The surface this nanobody covers is mostly helical, with acidic side chains scattered among hydrophobic ones and an arginine contributed by a loop. It belongs to a DUF1128 domain-containing protein from Exiguobacterium.

Target sequence: MTIEQMIEAILDKLNIINKGVIKAEQFDGTKNDDLKEIYEFVMMRESLSLAEVDAIVDELKSLKTV

Starting nanobody: QLQLQESGPGLVKPSETLSLTCTVSGGSLYLELFYWGWIRQPPGKGLEWIGHIDYDGNTDYEPSLENRVTISVDTSKNQFSLKLSSVTAADTAVYYCARLFLGPEIDHRGQGTLVTVSS

Every structure here is predicted, and every effect on binding is computed from those models rather than measured. Numbering runs sequentially along each chain, not by an antibody scheme. Changes are always in the binder, and each candidate is built on the template, the best design so far.

Arg99Met is predicted to destabilize the complex. In CDR3, Arg99 forms a salt bridge with target Glu37, and with methionine there the binder has no reliable placement. The lost charge pair is the likely cause.

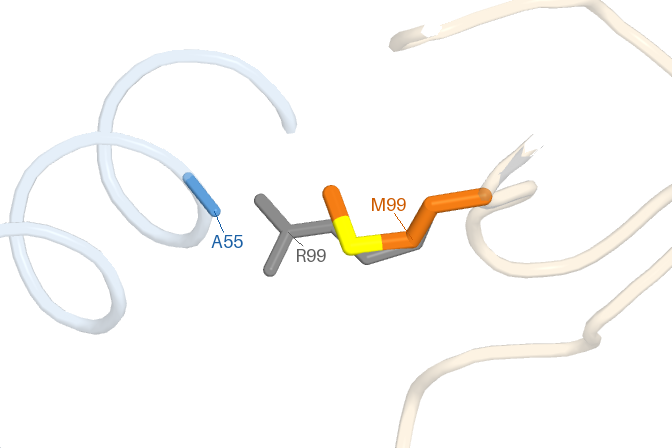
Arg99Met near target Ala55, with the old binder overlaid on the new pose, the old side chain gray, the new orange and the target blue. Throughout, dashed lines are the polar contacts of just the one model drawn; a bond that most other predictions lack is treated as absent in the text.

Gly27Arg + Leu33Tyr + Arg99Trp also destabilizes the modelled complex, leaving its geometry uncertain. The same bridge is removed, along with CDR1's Leu33 side chain, which lies against target Ala55, Ile56 and Glu59. No single change can be blamed.

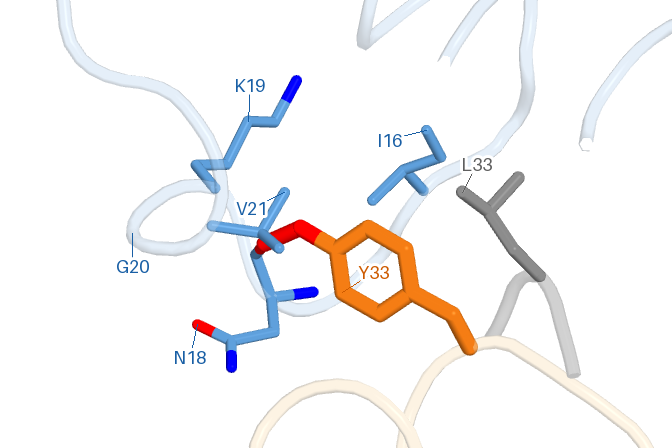
Leu33Tyr, with the old binder overlaid on the new pose, near target Ile16, Asn18 and Lys19.

With Leu31Phe + Glu105Ala, the prediction is a less stable complex. Leu31 in CDR1 rests on target Asp34, Glu37 and Glu59, while Glu105 in CDR3 pairs with target Arg45. Added bulk or the missing charge could be responsible, but the new contacts cannot be trusted.

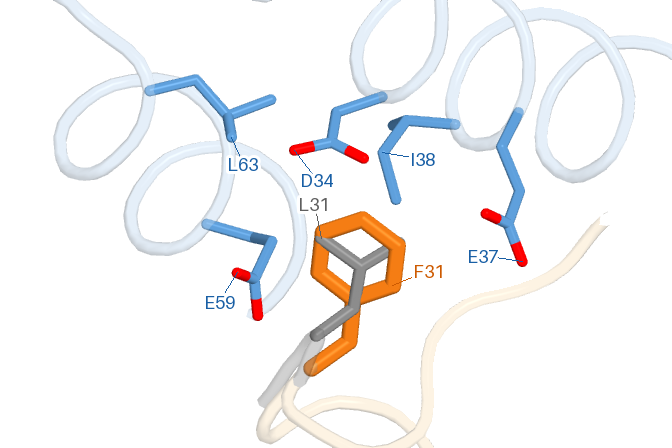
Leu31Phe among target Asp34, Glu37, Ile38, Glu59 and Leu63.

Glu32Gln is predicted to stabilize the complex and becomes the template. This CDR1 glutamate packs against target Glu59 and hydrogen-bonds to it through the backbone, bringing like charges together. Glutamine keeps both contacts without the charge, which probably relieves repulsion. Binder Ser28 also gains a hydrogen bond to target Glu37.

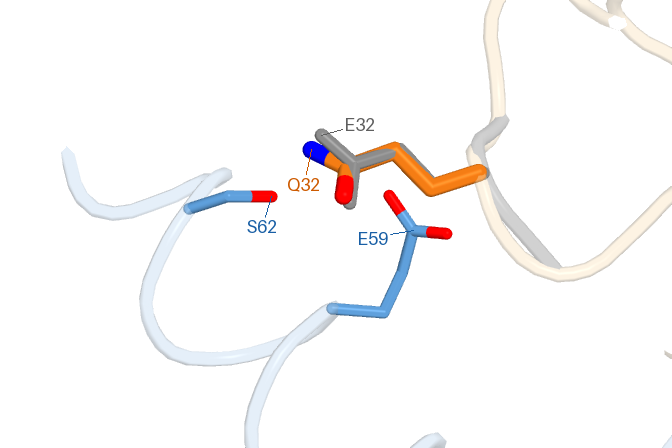
Glu32Gln beside target Glu59 and Ser62.

Phe34Gln strongly destabilizes the predicted complex. Phe34 in CDR1 packs against target Phe41, and without it no convincing pose emerges. A polar amide is presumably a poor substitute in this aromatic contact.

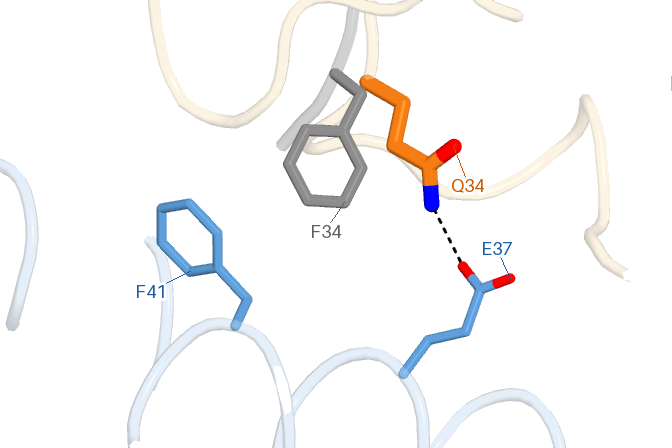
Phe34Gln beside target Glu37 and Phe41.

For Leu31His + Arg99Asn, the computed destabilization is large. Polar groups replace both the packing leucine and the arginine that bridges to target Glu37. The binder's position becomes doubtful, and the two effects cannot be separated.

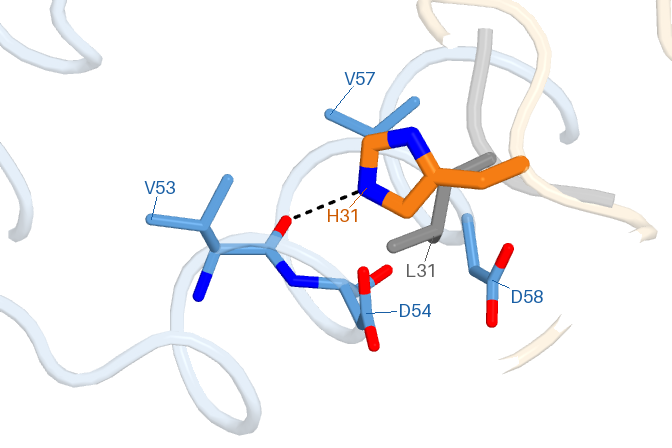
Leu31His, with the old binder overlaid on the new pose, near target Val53, Asp54, Val57 and Asp58.

Gln32Glu + Pro104Ile is expected to destabilize the complex. Pro104 in CDR3 has no lasting target contact, whereas the reversion restores a negative charge where the binder meets target Glu59. That fits the repulsion argument, although the pose is unreliable and losing proline may matter too.

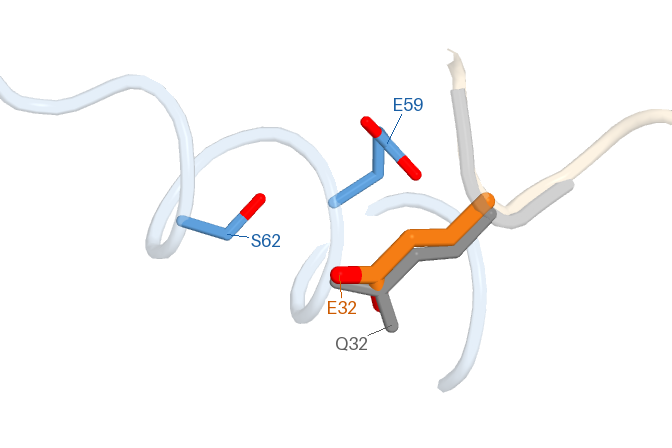
Gln32Glu beside target Glu59 and Ser62.

Tyr30Lys + Arg99Lys + Leu102Tyr lowers the predicted stability of the complex. In the template, CDR1's Tyr30 hydrogen-bonds to target Asp34, and CDR3's Leu102 rests on target Glu52 and Ala55. Keeping a positive charge at binder position 99 is not enough to preserve a credible pose in this combination.

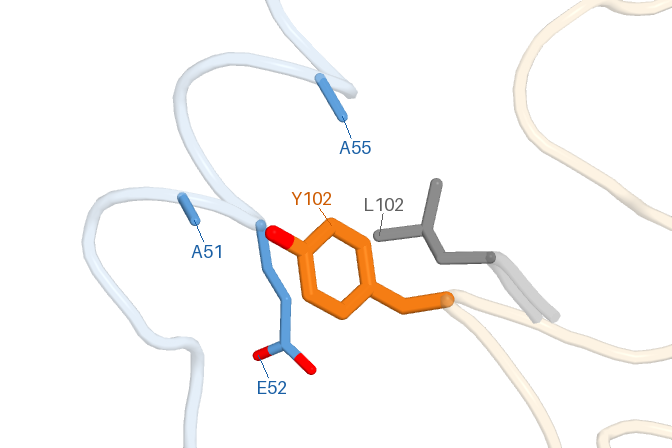
Leu102Tyr near target Ala51, Glu52 and Ala55.

Gly26Ala + Gly27Arg is predicted to destabilize the complex. Both CDR1 glycines only graze target Glu37, as does the new alanine. The arginine packs against target Asp33 and forms a salt bridge with Asp34, but binder Ser28 and Tyr30 lose their hydrogen bonds to Asp34, and Ser28 its backbone bond to Glu37. The new bridge apparently fails to repay those losses.

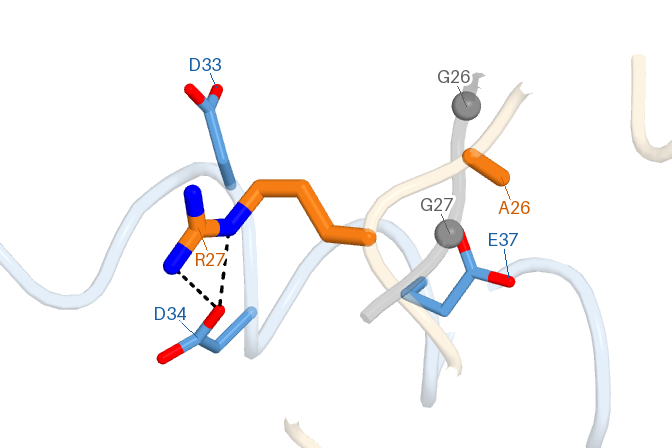
Gly26Ala + Gly27Arg near target Asp33, Asp34 and Glu37.

Tyr30Ile + Glu105Ser leaves the modelled complex much less stable, with no dependable pose. Isoleucine cannot supply tyrosine's hydrogen bond to target Asp34. Serine removes a like charge near target Glu52, but also gives up the salt bridge to Arg45.

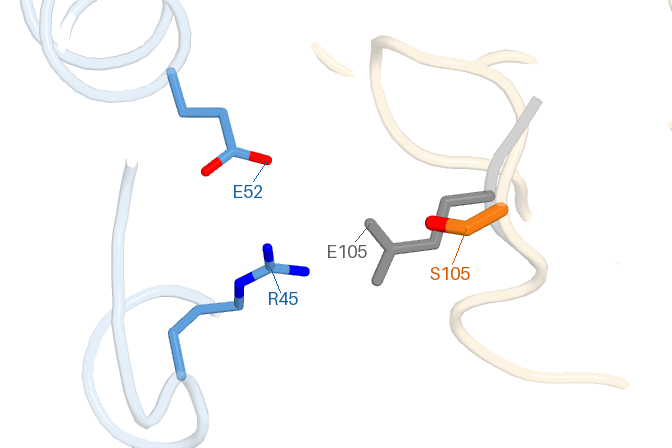
Glu105Ser with target Arg45 and Glu52.

Tyr30His + Leu31His + Leu102Val destabilizes the complex in the prediction. Binder His30 keeps the bond to target Asp34, and His31 adds hydrogen bonds to target Glu37 and Glu59. However, the shorter Val102 leaves target Glu52 and scarcely reaches Ala55, and binder Ser28 loses hydrogen bonds. New polar contacts need not mean a net gain.

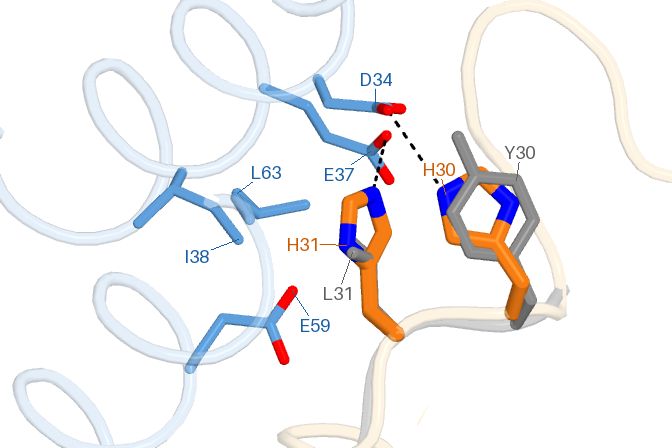
Tyr30His + Leu31His among target Asp34, Glu37, Ile38 and Glu59.

Ser28Gly + Tyr30Ser stabilizes the predicted complex, and both changes carry forward. The side-chain hydrogen bonds to target Asp34 and Glu37 disappear, but Gly28 keeps the backbone bond to Glu37, and binder Leu31 now reaches target Ile38. Smaller residues may let CDR1 settle more closely, and those side-chain bonds seem dispensable.

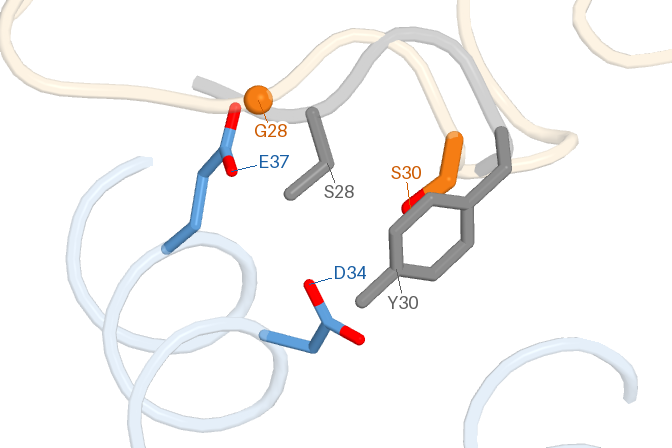
Ser28Gly + Tyr30Ser beside target Asp34 and Glu37.

With Trp36Arg + Pro104Thr, the complex is computed to be less stable. Neither position, in CDR1 and CDR3 respectively, holds a steady target contact before or after, and binder Ser30 even gains a hydrogen bond to target Asp34. The contacts do not explain this result.

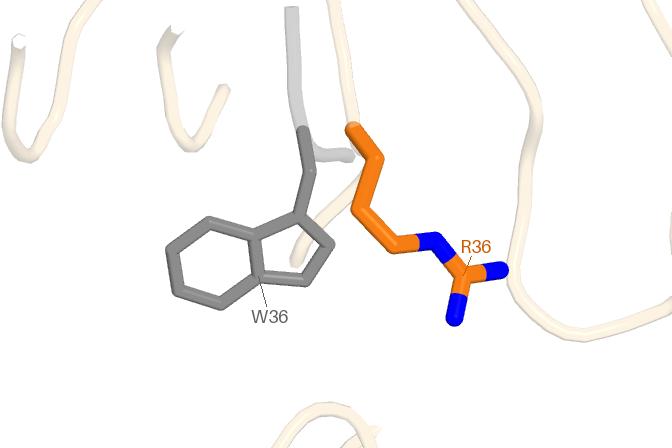
Trp36Arg, with no target residue close enough to draw.

Gln32Leu + Asp107Ala is predicted to destabilize the complex severely. Leucine retains the packing and backbone bond to target Glu59, while alanine in CDR3 nearly loses the aspartate's contact with target Phe41. That loss is the visible suspect, though a hydrophobic side chain beside Glu59 may also cost something.

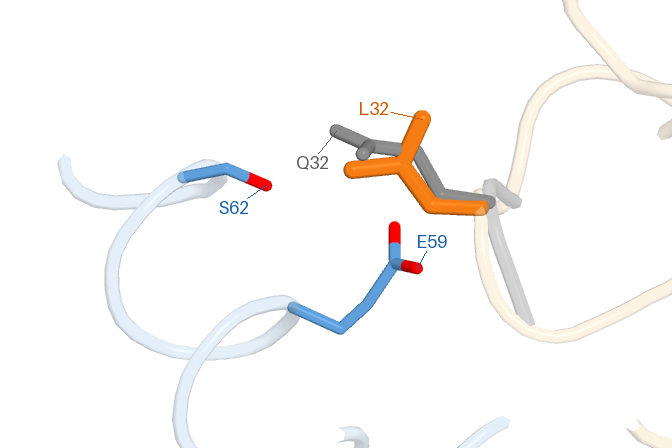
Gln32Leu beside target Glu59 and Ser62.

Leu31Phe + Leu102Lys brings a large predicted destabilization. Phenylalanine touches the same target residues as Leu31, but lysine keeps only target Glu52 and loses Ala55. Binder Leu33 gains target Phe41, while Gln32 stops packing against target Glu59. The ring may crowd CDR1, or lysine may poorly replace leucine's nonpolar contact.

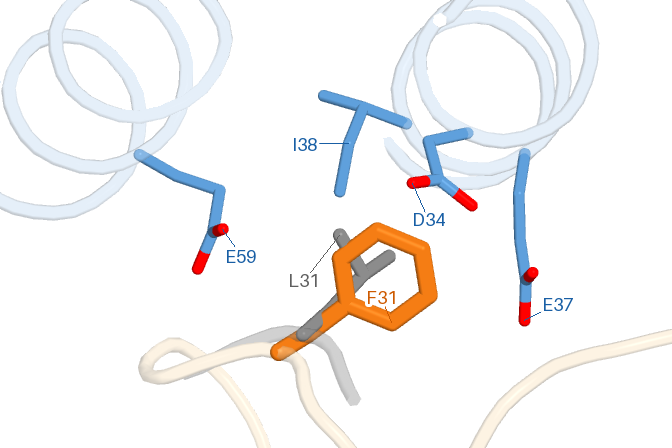
Leu31Phe among target Asp34, Glu37, Ile38 and Glu59.

Tyr35Ser + Trp36Arg + Asp56Glu is expected to stabilize the complex and becomes the template. None of these CDR1 and CDR2 positions had a steady contact, and now only Arg36 brushes target Glu37. The benefit looks indirect, as binder Leu31 adds packing against target Leu63, and binder Phe34 against Glu37. Trp36Arg also appeared in a losing candidate, so it cannot simply take the credit.

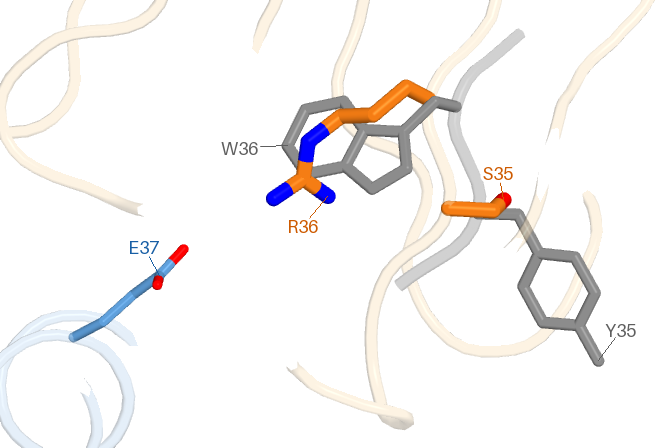
Tyr35Ser + Trp36Arg near target Glu37.

Phe101Leu + Asp107Met sharply destabilizes the modelled complex. In CDR3, leucine keeps phenylalanine's contacts with target Phe41 and Glu52 but loses Arg45, which methionine picks up alongside Phe41. Despite fresh packing against target Met44 and Ala51, the binder loses its bridge from Glu105 to Arg45, its Leu102 contact with Ala55 and its Phe34 contact with Glu37. The loop seems to rearrange unfavorably.

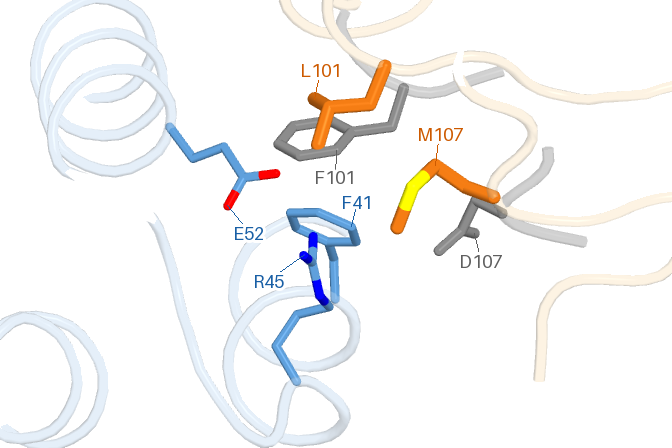
Phe101Leu + Asp107Met with target Phe41, Arg45 and Glu52.

For Leu31His + Leu33Asn + Phe101Tyr, the prediction is a far less stable complex. All three changes add polarity where the template packs against the target, including its Ile38, Ile56 and Phe41. Lost hydrophobic contact is a plausible reason, but the new pose is too uncertain to interpret.

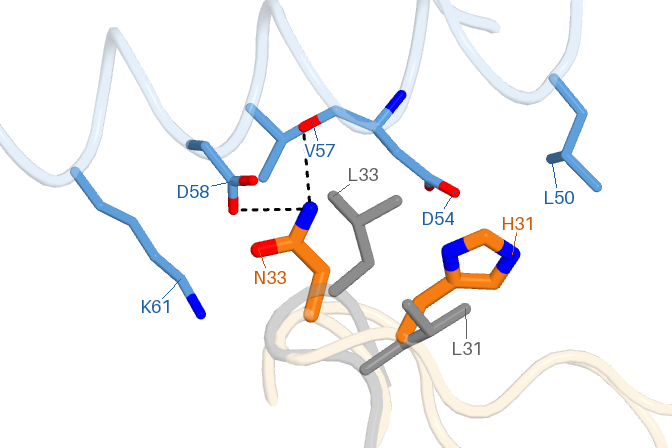
Leu31His + Leu33Asn, with the old binder overlaid on the new pose, near target Leu50, Asp54, Val57, Asp58 and Lys61.

Tyr55His + Pro104Thr is predicted to stabilize the complex, and both changes are kept. Neither the CDR2 nor the CDR3 position touches the target consistently, before or after, so the contacts offer no explanation.

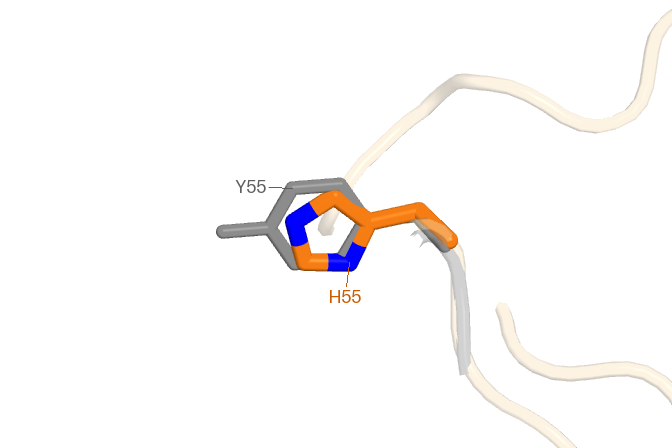
Tyr55His, with no target residue close enough to draw.

That candidate is the best overall, carrying Ser28Gly + Tyr30Ser + Glu32Gln + Tyr35Ser + Trp36Arg + Tyr55His + Asp56Glu + Pro104Thr. Its complex is predicted to be far more stable than the starting one, with moderate confidence in the modelled interface.

Final nanobody: QLQLQESGPGLVKPSETLSLTCTVSGGGLSLQLFSRGWIRQPPGKGLEWIGHIDHEGNTDYEPSLENRVTISVDTSKNQFSLKLSSVTAADTAVYYCARLFLGTEIDHRGQGTLVTVSS

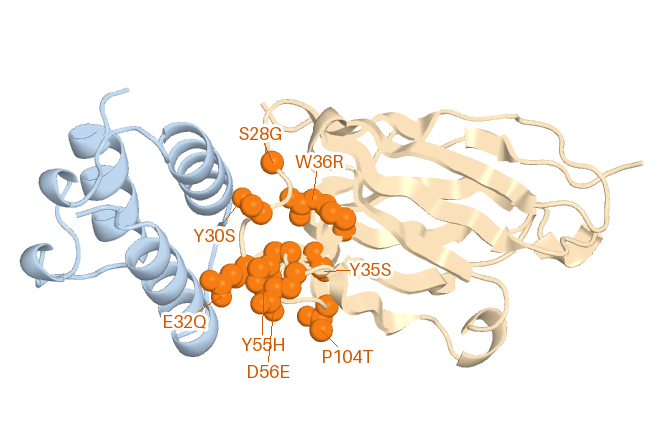
The whole final complex, with the target pale blue, the binder pale orange and side chains that differ from the start as orange spheres.

Against this target, the predictions favor a CDR1 with hydrophobic anchors: Leu31 against target Ile38 and Leu63, Leu33 against target Ala55 and Ile56, and aromatic Phe34 against target Phe41. They prefer neutral, polar Gln32 beside target Glu59, and small residues at binder positions 28 and 30 together, with the backbone bonds to target Glu37 and Glu59 intact. In CDR3 they favor Arg99 and Glu105 paired with target Glu37 and Arg45, Phe101 and Asp107 against target Phe41, and Leu102 reaching target Ala55.

The clearest things to avoid, each isolated by a single change, are an acid at binder position 32, a polar replacement for Phe34 and loss of the Arg99 bridge. Combined changes also argue, less directly, against making the contacting leucines bulkier or more polar, and against adding new contacts at the expense of the existing packing and backbone bonds.